# Side-chain changes in a minibinder for a putative transposase domain

The starting design is a 65-residue minibinder with three helices and a short strand, set against a putative transposase DNA-binding domain protein from Bacillota.

Starting design: MTQAERDRAFDRLLARLMREGPEELAALFRPPEDGDDPDDPDRWLVSPARMPRPYRDFVELLRRQ

Target: MGEIHGIAAVADTGEALVVTSRKLRSVKRLRNKKFKEIYQKRSRCKKGSRKWKKYTCAIARIGSKTDNQQRDILHKMSHKFVAWANDQGVKTTVVGDVEGVQRNTSRRNKKNLKQKRHSRGLNQKMSQWPFGLLLAYLTYKLAALGIDLIKIDESYTTQTCPVCGRKKKPSGRMYQCHCGYTCHRDVHGARNIYAKHKYGEIRALDWSIENIKYLRPAS

Predicted starting complex, target first:
Amino acid sequence: MGEIHGIAAVADTGEALVVTSRKLRSVKRLRNKKFKEIYQKRSRCKKGSRKWKKYTCAIARIGSKTDNQQRDILHKMSHKFVAWANDQGVKTTVVGDVEGVQRNTSRRNKKNLKQKRHSRGLNQKMSQWPFGLLLAYLTYKLAALGIDLIKIDESYTTQTCPVCGRKKKPSGRMYQCHCGYTCHRDVHGARNIYAKHKYGEIRALDWSIENIKYLRPAS
Amino acid sequence: MTQAERDRAFDRLLARLMREGPEELAALFRPPEDGDDPDDPDRWLVSPARMPRPYRDFVELLRRQ
Repeated sequence: MGEIHGIAAVADTGEALVVTSRKLRSVKRLRNKKFKEIYQKRSRCKKGSRKWKKYTCAIARIGSKTDNQQRDILHKMSHKFVAWANDQGVKTTVVGDVEGVQRNTSRRNKKNLKQKRHSRGLNQKMSQWPFGLLLAYLTYKLAALGIDLIKIDESYTTQTCPVCGRKKKPSGRMYQCHCGYTCHRDVHGARNIYAKHKYGEIRALDWSIENIKYLRPAS
Repeated sequence: MTQAERDRAFDRLLARLMREGPEELAALFRPPEDGDDPDDPDRWLVSPARMPRPYRDFVELLRRQ
């Protein structure tokens, strides 16, 4: 799974898939902006007052609406991936843990109390609901088709060149290594996840990625 | 059952699990640990002991359809 609010996958048939939704991130950003505005207005009200209760209800209504929007998008994305995997004849899907999501804040959390970090980390993973919810949706939809799901440690999969082993954080849409290897960033991560599972290490594939299909869910 | 019906049923199950025991649901997000058995057939879902029973029953039901 990639960092750009989507799914990237490779199959040993030579096919790759990228499913993206810019709307997913936009829904969360708009929700956070509206919450900030309403919380500020509510903070000026006496707790329990008529206006305080009005703003509290507005927060709840906006939260429910945006949660519904997020669930709809994730159902559509997961369905498109699972349909593609089934068309490829895939019997096993390998996913990595979503470790890259925490890079901006994980340094502070690692320096805090471990128990406090564990509780906040759990709550933060729930507040980062789209990644966990997507995995939950993939799990049940793959199960309905008899396709196995394996979760692995995806450490360094986005940074490691499979040709020379050098680590470099991707800075754009393409992963580019000094050795000459280049690949679409999300497909690069997916192929490294495949290699880590298949071979026990990140290395070159025994086959070539021949085609990348790009899908976007409606609206 | 249509896919939309399955999606709604699963969302109701998740909402229930989040109300009743969010710690059980968090097992889906816990990273693999060094001590985890790589040959465990249930490793793909983190751990069967940590999956909530209603979630496991739902997955089993889908596999039978």

The binder's first helix lays Asp7, Phe10 and Asp11 against a target patch that includes His75, Tyr137 and Tyr140. Its second helix meets target Leu122 and Met126, its third meets Tyr140, Ala143 and Ala144, and its strand touches Ile150. Throughout, residues numbered up to 65 are the binder's, and higher ones are the target's. All structures and binding effects here come from computation, not measurement.

## Arginine 30 to lysine, tyrosine 55 to arginine

What verdict describes the predicted binding consequence of these changes?

Decline, and a large one. Arg30 originally hydrogen-bonds through backbone with target Lys151, while Tyr55, on the third helix, grazes Thr139. The variant cannot be placed reliably. A charge at 55 may suit that surface poorly, but neither change is tested alone, and both are dropped.

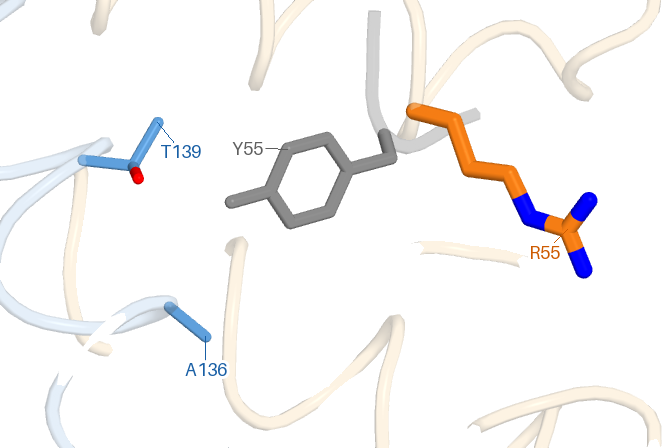
Tyrosine 55 (gray) to arginine (orange), overlaid on the earlier pose, with target Ala136 and Thr139 (blue). Only one of the repeated predictions is pictured each time, with dashes for its possible hydrogen bonds; the text counts only contacts that most of the models share.

## Phenylalanine 10 to isoleucine, proline 31 to alanine

Does this pair leave predicted binding unchanged?

No, it goes down. Phe10 nestles against target Ala136, Tyr137 and Tyr140, whereas loop residue Pro31 only brushes Asp97. The variant's position is uncertain, though a smaller, branched side chain plausibly fills less of the aromatic patch. The starting design stays.

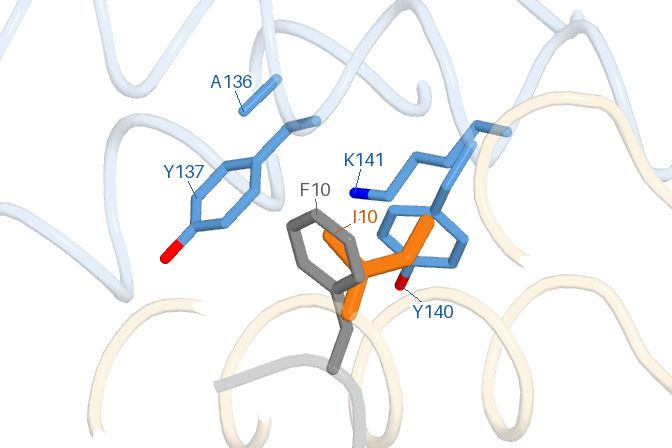
Phenylalanine 10 to isoleucine, overlaid on the earlier pose, with target Ala136, Tyr137 and Tyr140.

## Alanine 26 to glycine, phenylalanine 29 to glycine

Is any binding penalty expected from these glycines?

Essentially none, and no bonus either. The second helix gives up its packing on target Leu122 and Met126, the binder shifts, and Gly29 just skims Phe131 and Lys151. The original contacts apparently contribute little in this arrangement. The glycines are not kept.

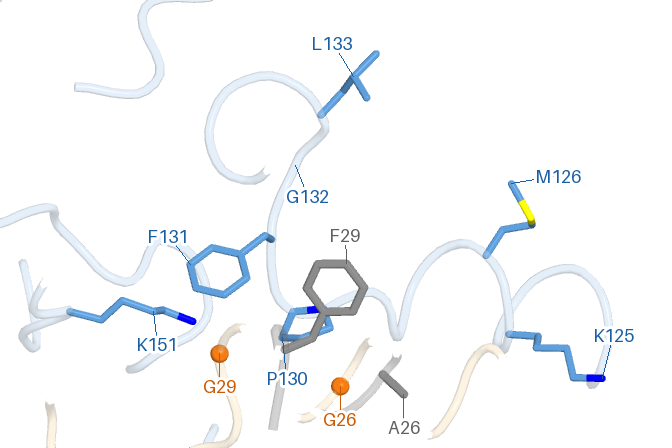
Alanine 26 and phenylalanine 29 to glycine, with target Met126, Phe131 and Lys151.

## Leucine 14 to alanine, leucine 25 to isoleucine

What is the modelled effect on binding?

Decline, a steep one. Leu14 lightly touches target Leu133 and Ala136, Leu25 has no lasting contact, and the variant finds no dependable pose. Contacts alone do not explain the loss; packing between the binder's own helices may suffer. Both leucines stay.

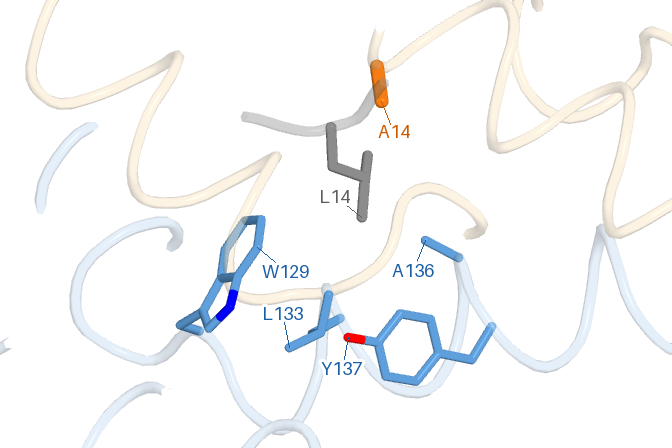
Leucine 14 to alanine, overlaid on the earlier pose, with target Leu133 and Ala136.

## Phenylalanine 10 to methionine, leucine 17 to alanine

Is computed binding the same after this step?

No, it falls sharply. On the first helix, flexible methionine replaces the ring lying against target Tyr137 and Tyr140, and alanine shortens a leucine with no regular target partner. No trustworthy pose results. Lost aromatic packing or a loosened fold could be responsible, and the pair is discarded.

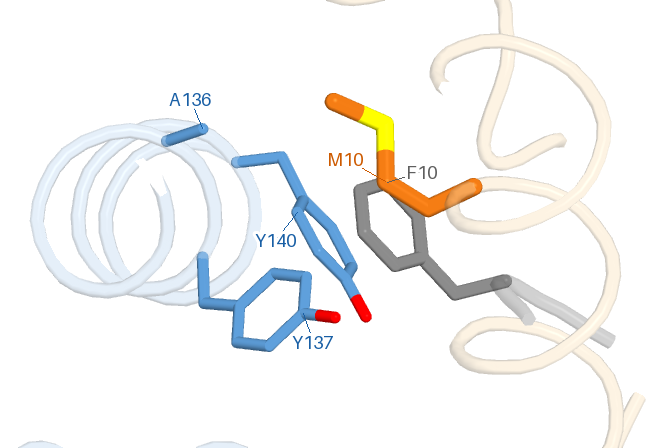
Phenylalanine 10 to methionine, with target Ala136, Tyr137 and Tyr140.

## Arginine 6 to phenylalanine, arginine 63 to glutamate

Any predicted penalty from replacing these arginines?

Yes, a heavy one. Arg6 only grazes target Tyr140, and Arg63 only grazes Ala143 and Gly146, so their contacts explain little. The variant has no clear placement. Its more negative overall charge might matter. The arginines remain.

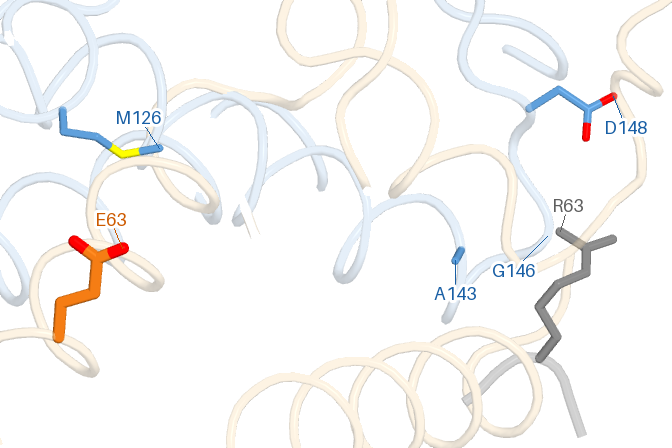
Arginine 63 to glutamate, overlaid on the earlier pose, with target Ala143, Gly146 and Asp148.

## Methionine 18 to aspartate, leucine 62 to tryptophan

Which word sums up the expected effect on binding?

Decline, by a wide margin. Met18 rests on target Met126, and Leu62 fits against Tyr140 and Ala144. Aspartate brings charge to a nonpolar contact, while tryptophan adds bulk. Either could explain why the variant lacks a convincing pose, and neither is retained.

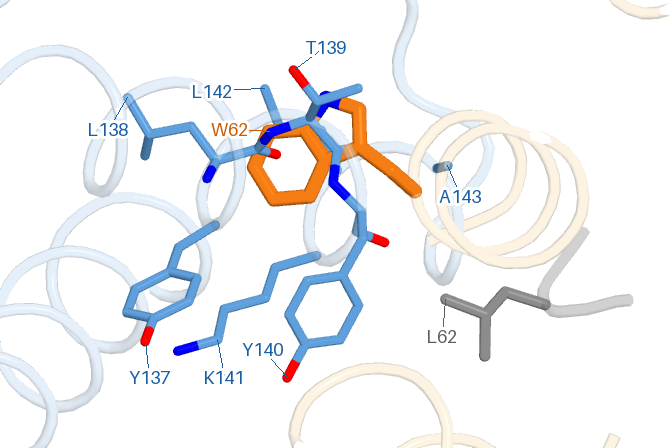
Leucine 62 to tryptophan, overlaid on the earlier pose, with target Tyr140 and Ala143.

## Leucine 45 to lysine, tyrosine 55 to tryptophan

Do these changes leave modelled binding where it is?

No, it goes up. Leu45, on the strand, has no steady partner, but lysine forms a salt bridge with target Asp148. Where Tyr55 grazes Thr139, the broader tryptophan ring covers Ala136, Thr139 and Tyr140. The binder shifts and loses Arg30's bond to Lys151. Charge pairing and fuller packing may both help, and this becomes the best design so far.

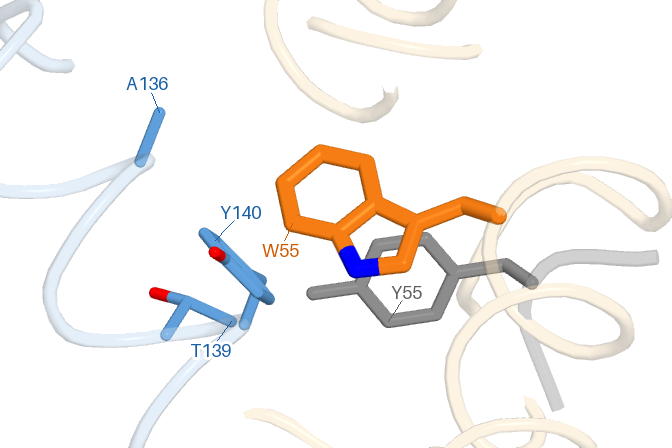
Tyrosine 55 to tryptophan, with target Ala136, Thr139 and Tyr140.

## Methionine 18 to phenylalanine, valine 46 to methionine

Does this step carry a computed binding penalty?

None to speak of, and no bonus. Phe18 keeps target Met126 but loses Trp129, which Met18 now also reaches. Met46 preserves valine's backbone hydrogen bond and packing with Leu149 and adds Lys151, while binder Phe29 leaves Thr139. Gains and losses may cancel. Neither change carries forward.

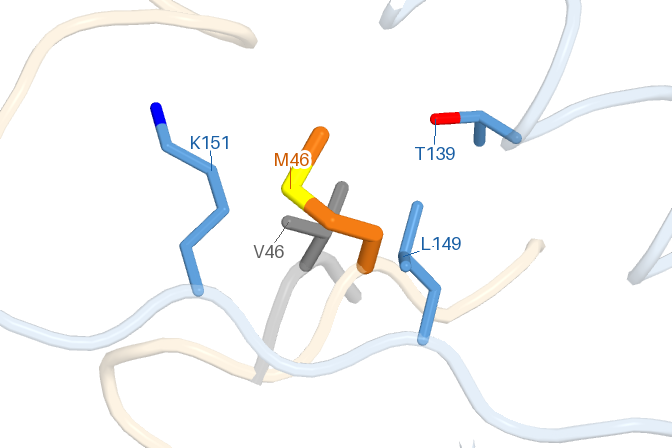
Valine 46 to methionine, with target Leu149 and Lys151.

## Aspartate 11 to leucine, leucine 62 to phenylalanine

What is the predicted binding consequence?

Decline, a severe one. Asp11 has a salt bridge with target Arg71 and hydrogen bonds to His75 and Tyr137, none of which a leucine side chain can make. Phenylalanine may also crowd Leu62's site at Tyr140 and Ala144. The variant settles into no reliable pose and is dropped.

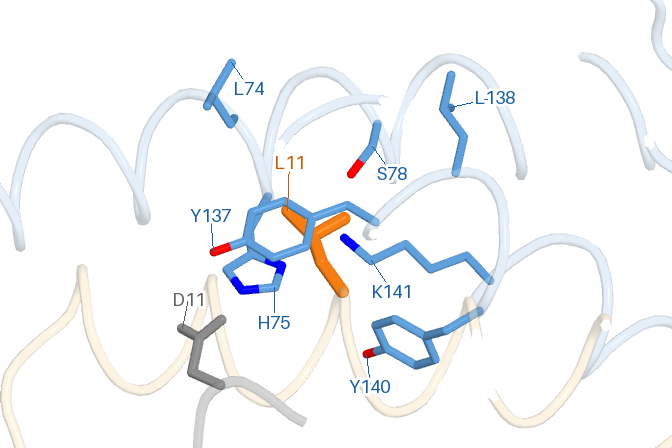
Aspartate 11 to leucine, overlaid on the earlier pose, with target His75 and Tyr137.

## Aspartate 7 to isoleucine, proline 22 to glutamate

Is binding expected to stay unchanged?

No, it drops a long way. Ile7 still touches target His75 but forfeits aspartate's hydrogen bonds to His75 and Tyr140 and its salt bridge with Lys141. Position 22 loses a faint contact with Leu122. Binder Gln3 releases His79 and Tyr140, although Val59 gains Tyr140. The broken polar network is the likelier cause, and the pair is set aside.

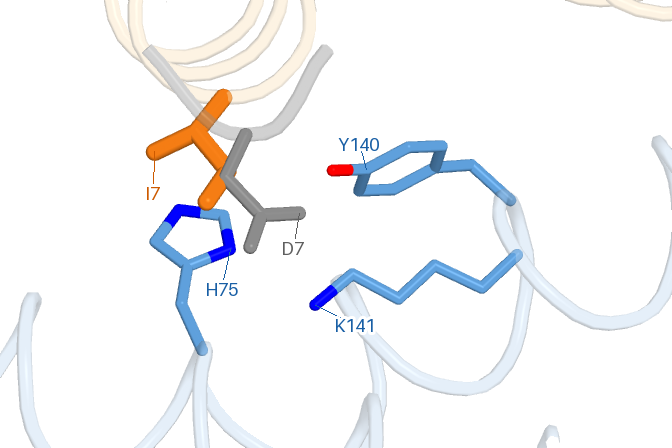
Aspartate 7 to isoleucine, with target His75, Tyr140 and Lys141.

## Leucine 25 to aspartate, arginine 63 to leucine

Any modelled binding penalty here?

Yes, a large one. Leu25 now lies against target Trp129, a nonpolar contact that aspartate abandons. Leu63 keeps Ala144 but cannot reproduce arginine's hydrogen bond to the Ala143 backbone. The binder shifts, and either loss could contribute. Neither change is kept.

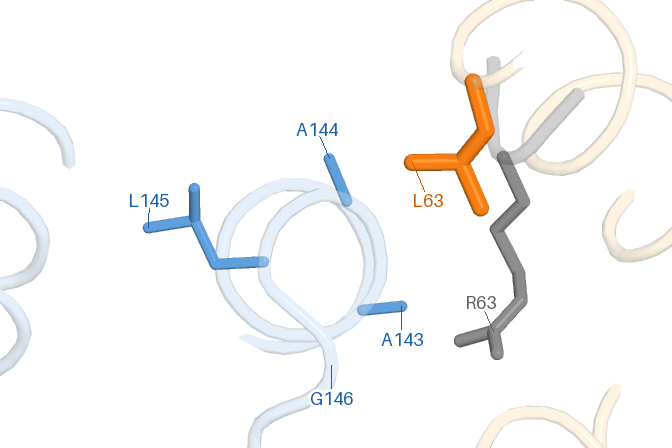
Arginine 63 to leucine, with target Ala143 and Ala144.

## Phenylalanine 10 to methionine, lysine 45 to proline

What verdict fits the computed effect on binding?

Decline. Met10 holds target Tyr140 but loses Ala136 and Tyr137, and Pro45 gives up the Asp148 salt bridge. As the binder moves, Leu14 picks up Tyr137, Phe29 leaves Thr139, and Trp44 loses Ile152 and its backbone bond with Lys151. Proline, lacking a backbone NH, probably suits this strand poorly. The pair is rejected.

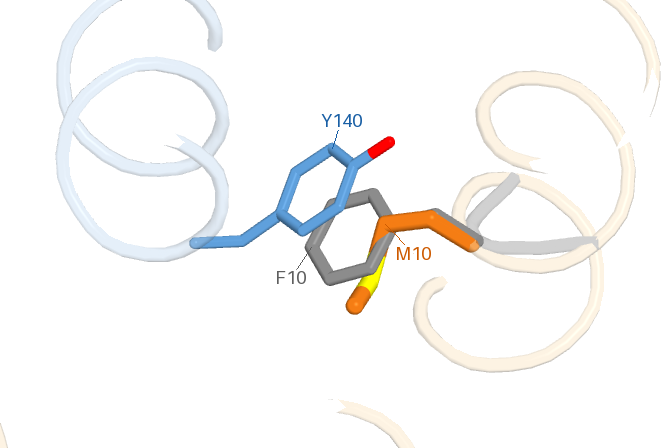
Phenylalanine 10 to methionine beside target Tyr140, with the old binder overlaid on the new pose.

## Aspartate 7 to glycine, aspartate 11 to tryptophan

Does replacing both aspartates leave predicted binding unchanged?

No, it goes far down. The carboxylates linking the first helix to target Arg71, His75, Tyr137, Tyr140 and Lys141 disappear, and no credible pose emerges. That loss probably matters, and glycine may also weaken the helix. Both aspartates stay.

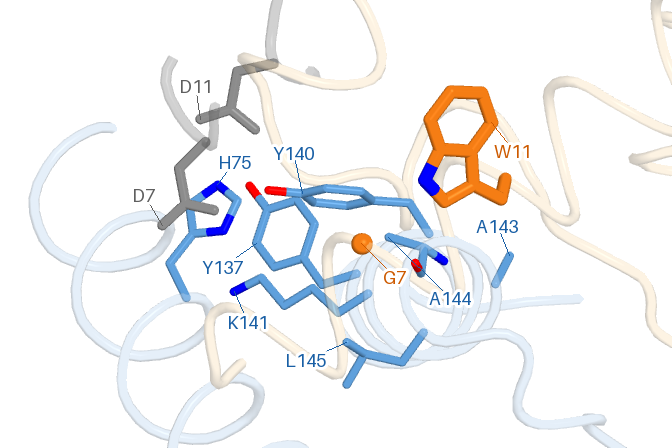
Aspartate 7 to glycine and aspartate 11 to tryptophan, overlaid on the earlier pose, with target His75, Tyr137 and Lys141.

## Phenylalanine 29 to tryptophan, valine 46 to isoleucine

Is a binding penalty predicted for these larger side chains?

None; it's a bonus. Phe29 lies against target Phe131, Leu135 and Thr139, whereas tryptophan covers Leu135 and Ala136 and hydrogen-bonds to Thr139, presumably through its ring NH. Ile46 keeps Leu149 and adds packing on Lys151, which Trp44 loses. Met46 also reaches Lys151 without a net gain, hinting that Trp29 matters more, though neither change is isolated. Both join the best design so far.

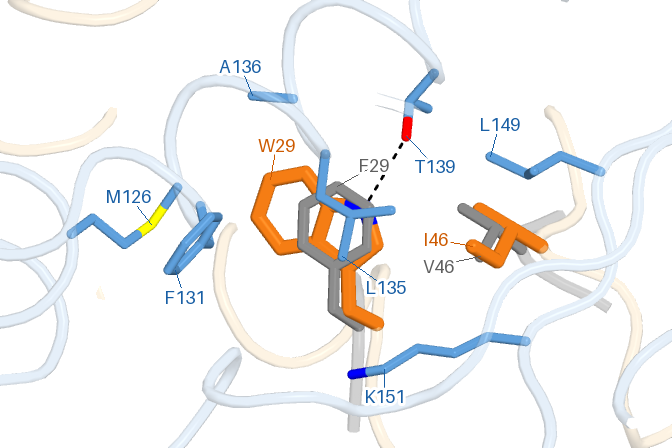
Phenylalanine 29 to tryptophan and valine 46 to isoleucine, with target Leu135, Thr139, Leu149 and Lys151.

## Aspartate 7 to threonine, methionine 51 to serine

What follows for modelled binding?

Decline, a marked one. Threonine is polar but uncharged, so it cannot replace Asp7's salt bridge with target Lys141. Loop residue Met51 only skims Thr139 and Ala143. The variant's placement is unresolved, leaving the lost charge a plausible but unproven cause. Both changes are dropped.

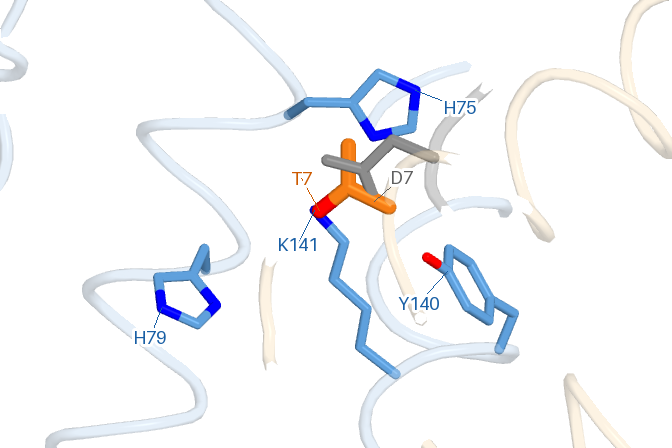
Aspartate 7 to threonine, overlaid on the earlier pose, with target His75, Tyr140 and Lys141.

## Glycine 21 to methionine, arginine 43 to glutamine

Does computed binding stay the same?

No, it rises. Position 21 has no lasting target contact before or after. Arg43 has none either, but glutamine settles against target Ile152 and His197 and hydrogen-bonds to the histidine. Binder Asp42 gains a backbone bond with Asp153 and a salt bridge with Lys196, while Trp44 trades packing on Ile152 for Lys151. Removing positive charge near these lysines may help the strand pair further. Both changes are kept.

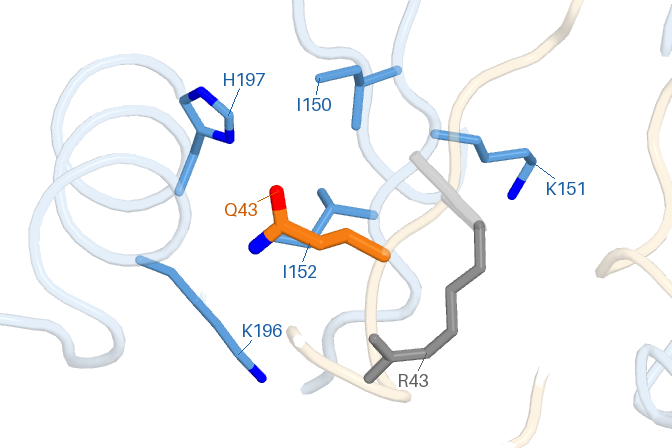
Arginine 43 to glutamine beside target Ile152, Lys196 and His197, with the old binder overlaid on the new pose.

## Leucine 25 to alanine, glutamate 33 to glycine

Any expected binding penalty from these smaller residues?

Yes, a large one. Ala25 no longer reaches target Trp129, while loop position 33 has no steady partner either way. The binder shifts: Trp29 swaps its Thr139 bond for the Gly132 backbone, and Asp42 loses its bonds to Asp153 and Lys196. New packing of Trp44 on Ile152 and Trp55 on Ala143 apparently cannot compensate. Neither change is kept.

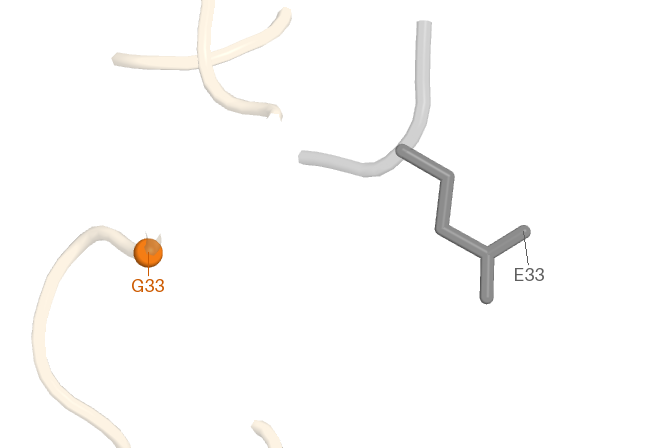
Glutamate 33 to glycine, with the old binder overlaid on the new pose and no target residue near enough to draw.

## What this target wants from a binder

The best design overall carries Met21, Trp29, Gln43, Lys45, Ile46 and Trp55, and is predicted to bind far better than the start.

Final design: MTQAERDRAFDRLLARLMREMPEELAALWRPPEDGDDPDDPDQWKISPARMPRPWRDFVELLRRQ

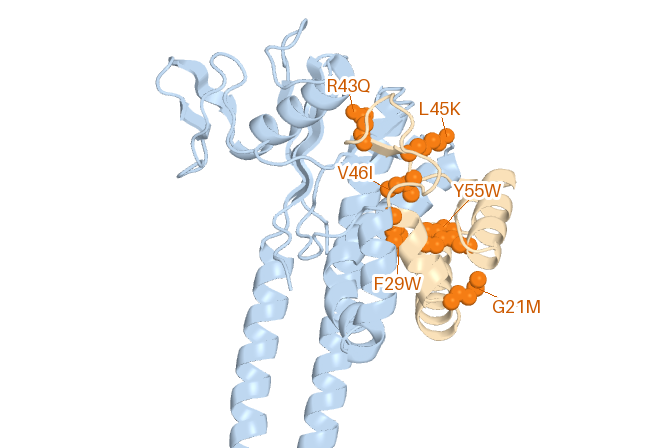
The final complex, with the target pale blue, the binder pale orange and the changed side chains as orange spheres.

On the binder's first helix, the predictions favor aspartates at 7 and 11, facing target Arg71, His75 and Lys141, with phenylalanine at 10 against Tyr137 and Tyr140. They favor broad tryptophan rings at 29 and 55 around Thr139, leucine at 25 against Trp129, leucine at 62 against Tyr140 and Ala144, and arginine at 63 to reach the Ala143 backbone.

Along positions 42 to 46, they favor backbone pairing with the target from Leu149 to Asp153, supported by matched side chains: an acid at 42 for Lys196, a neutral amide at 43 for His197, a positive charge at 45 for Asp148, and a hydrophobic group at 46.

They disfavor variants that remove the first helix's interface aspartates, replace the ring at 10, shrink or charge position 25, enlarge 62, or put proline in the strand. Trimming helical leucines with little target contact also looks risky. Because every step pairs its changes, these preferences for single positions remain inferences.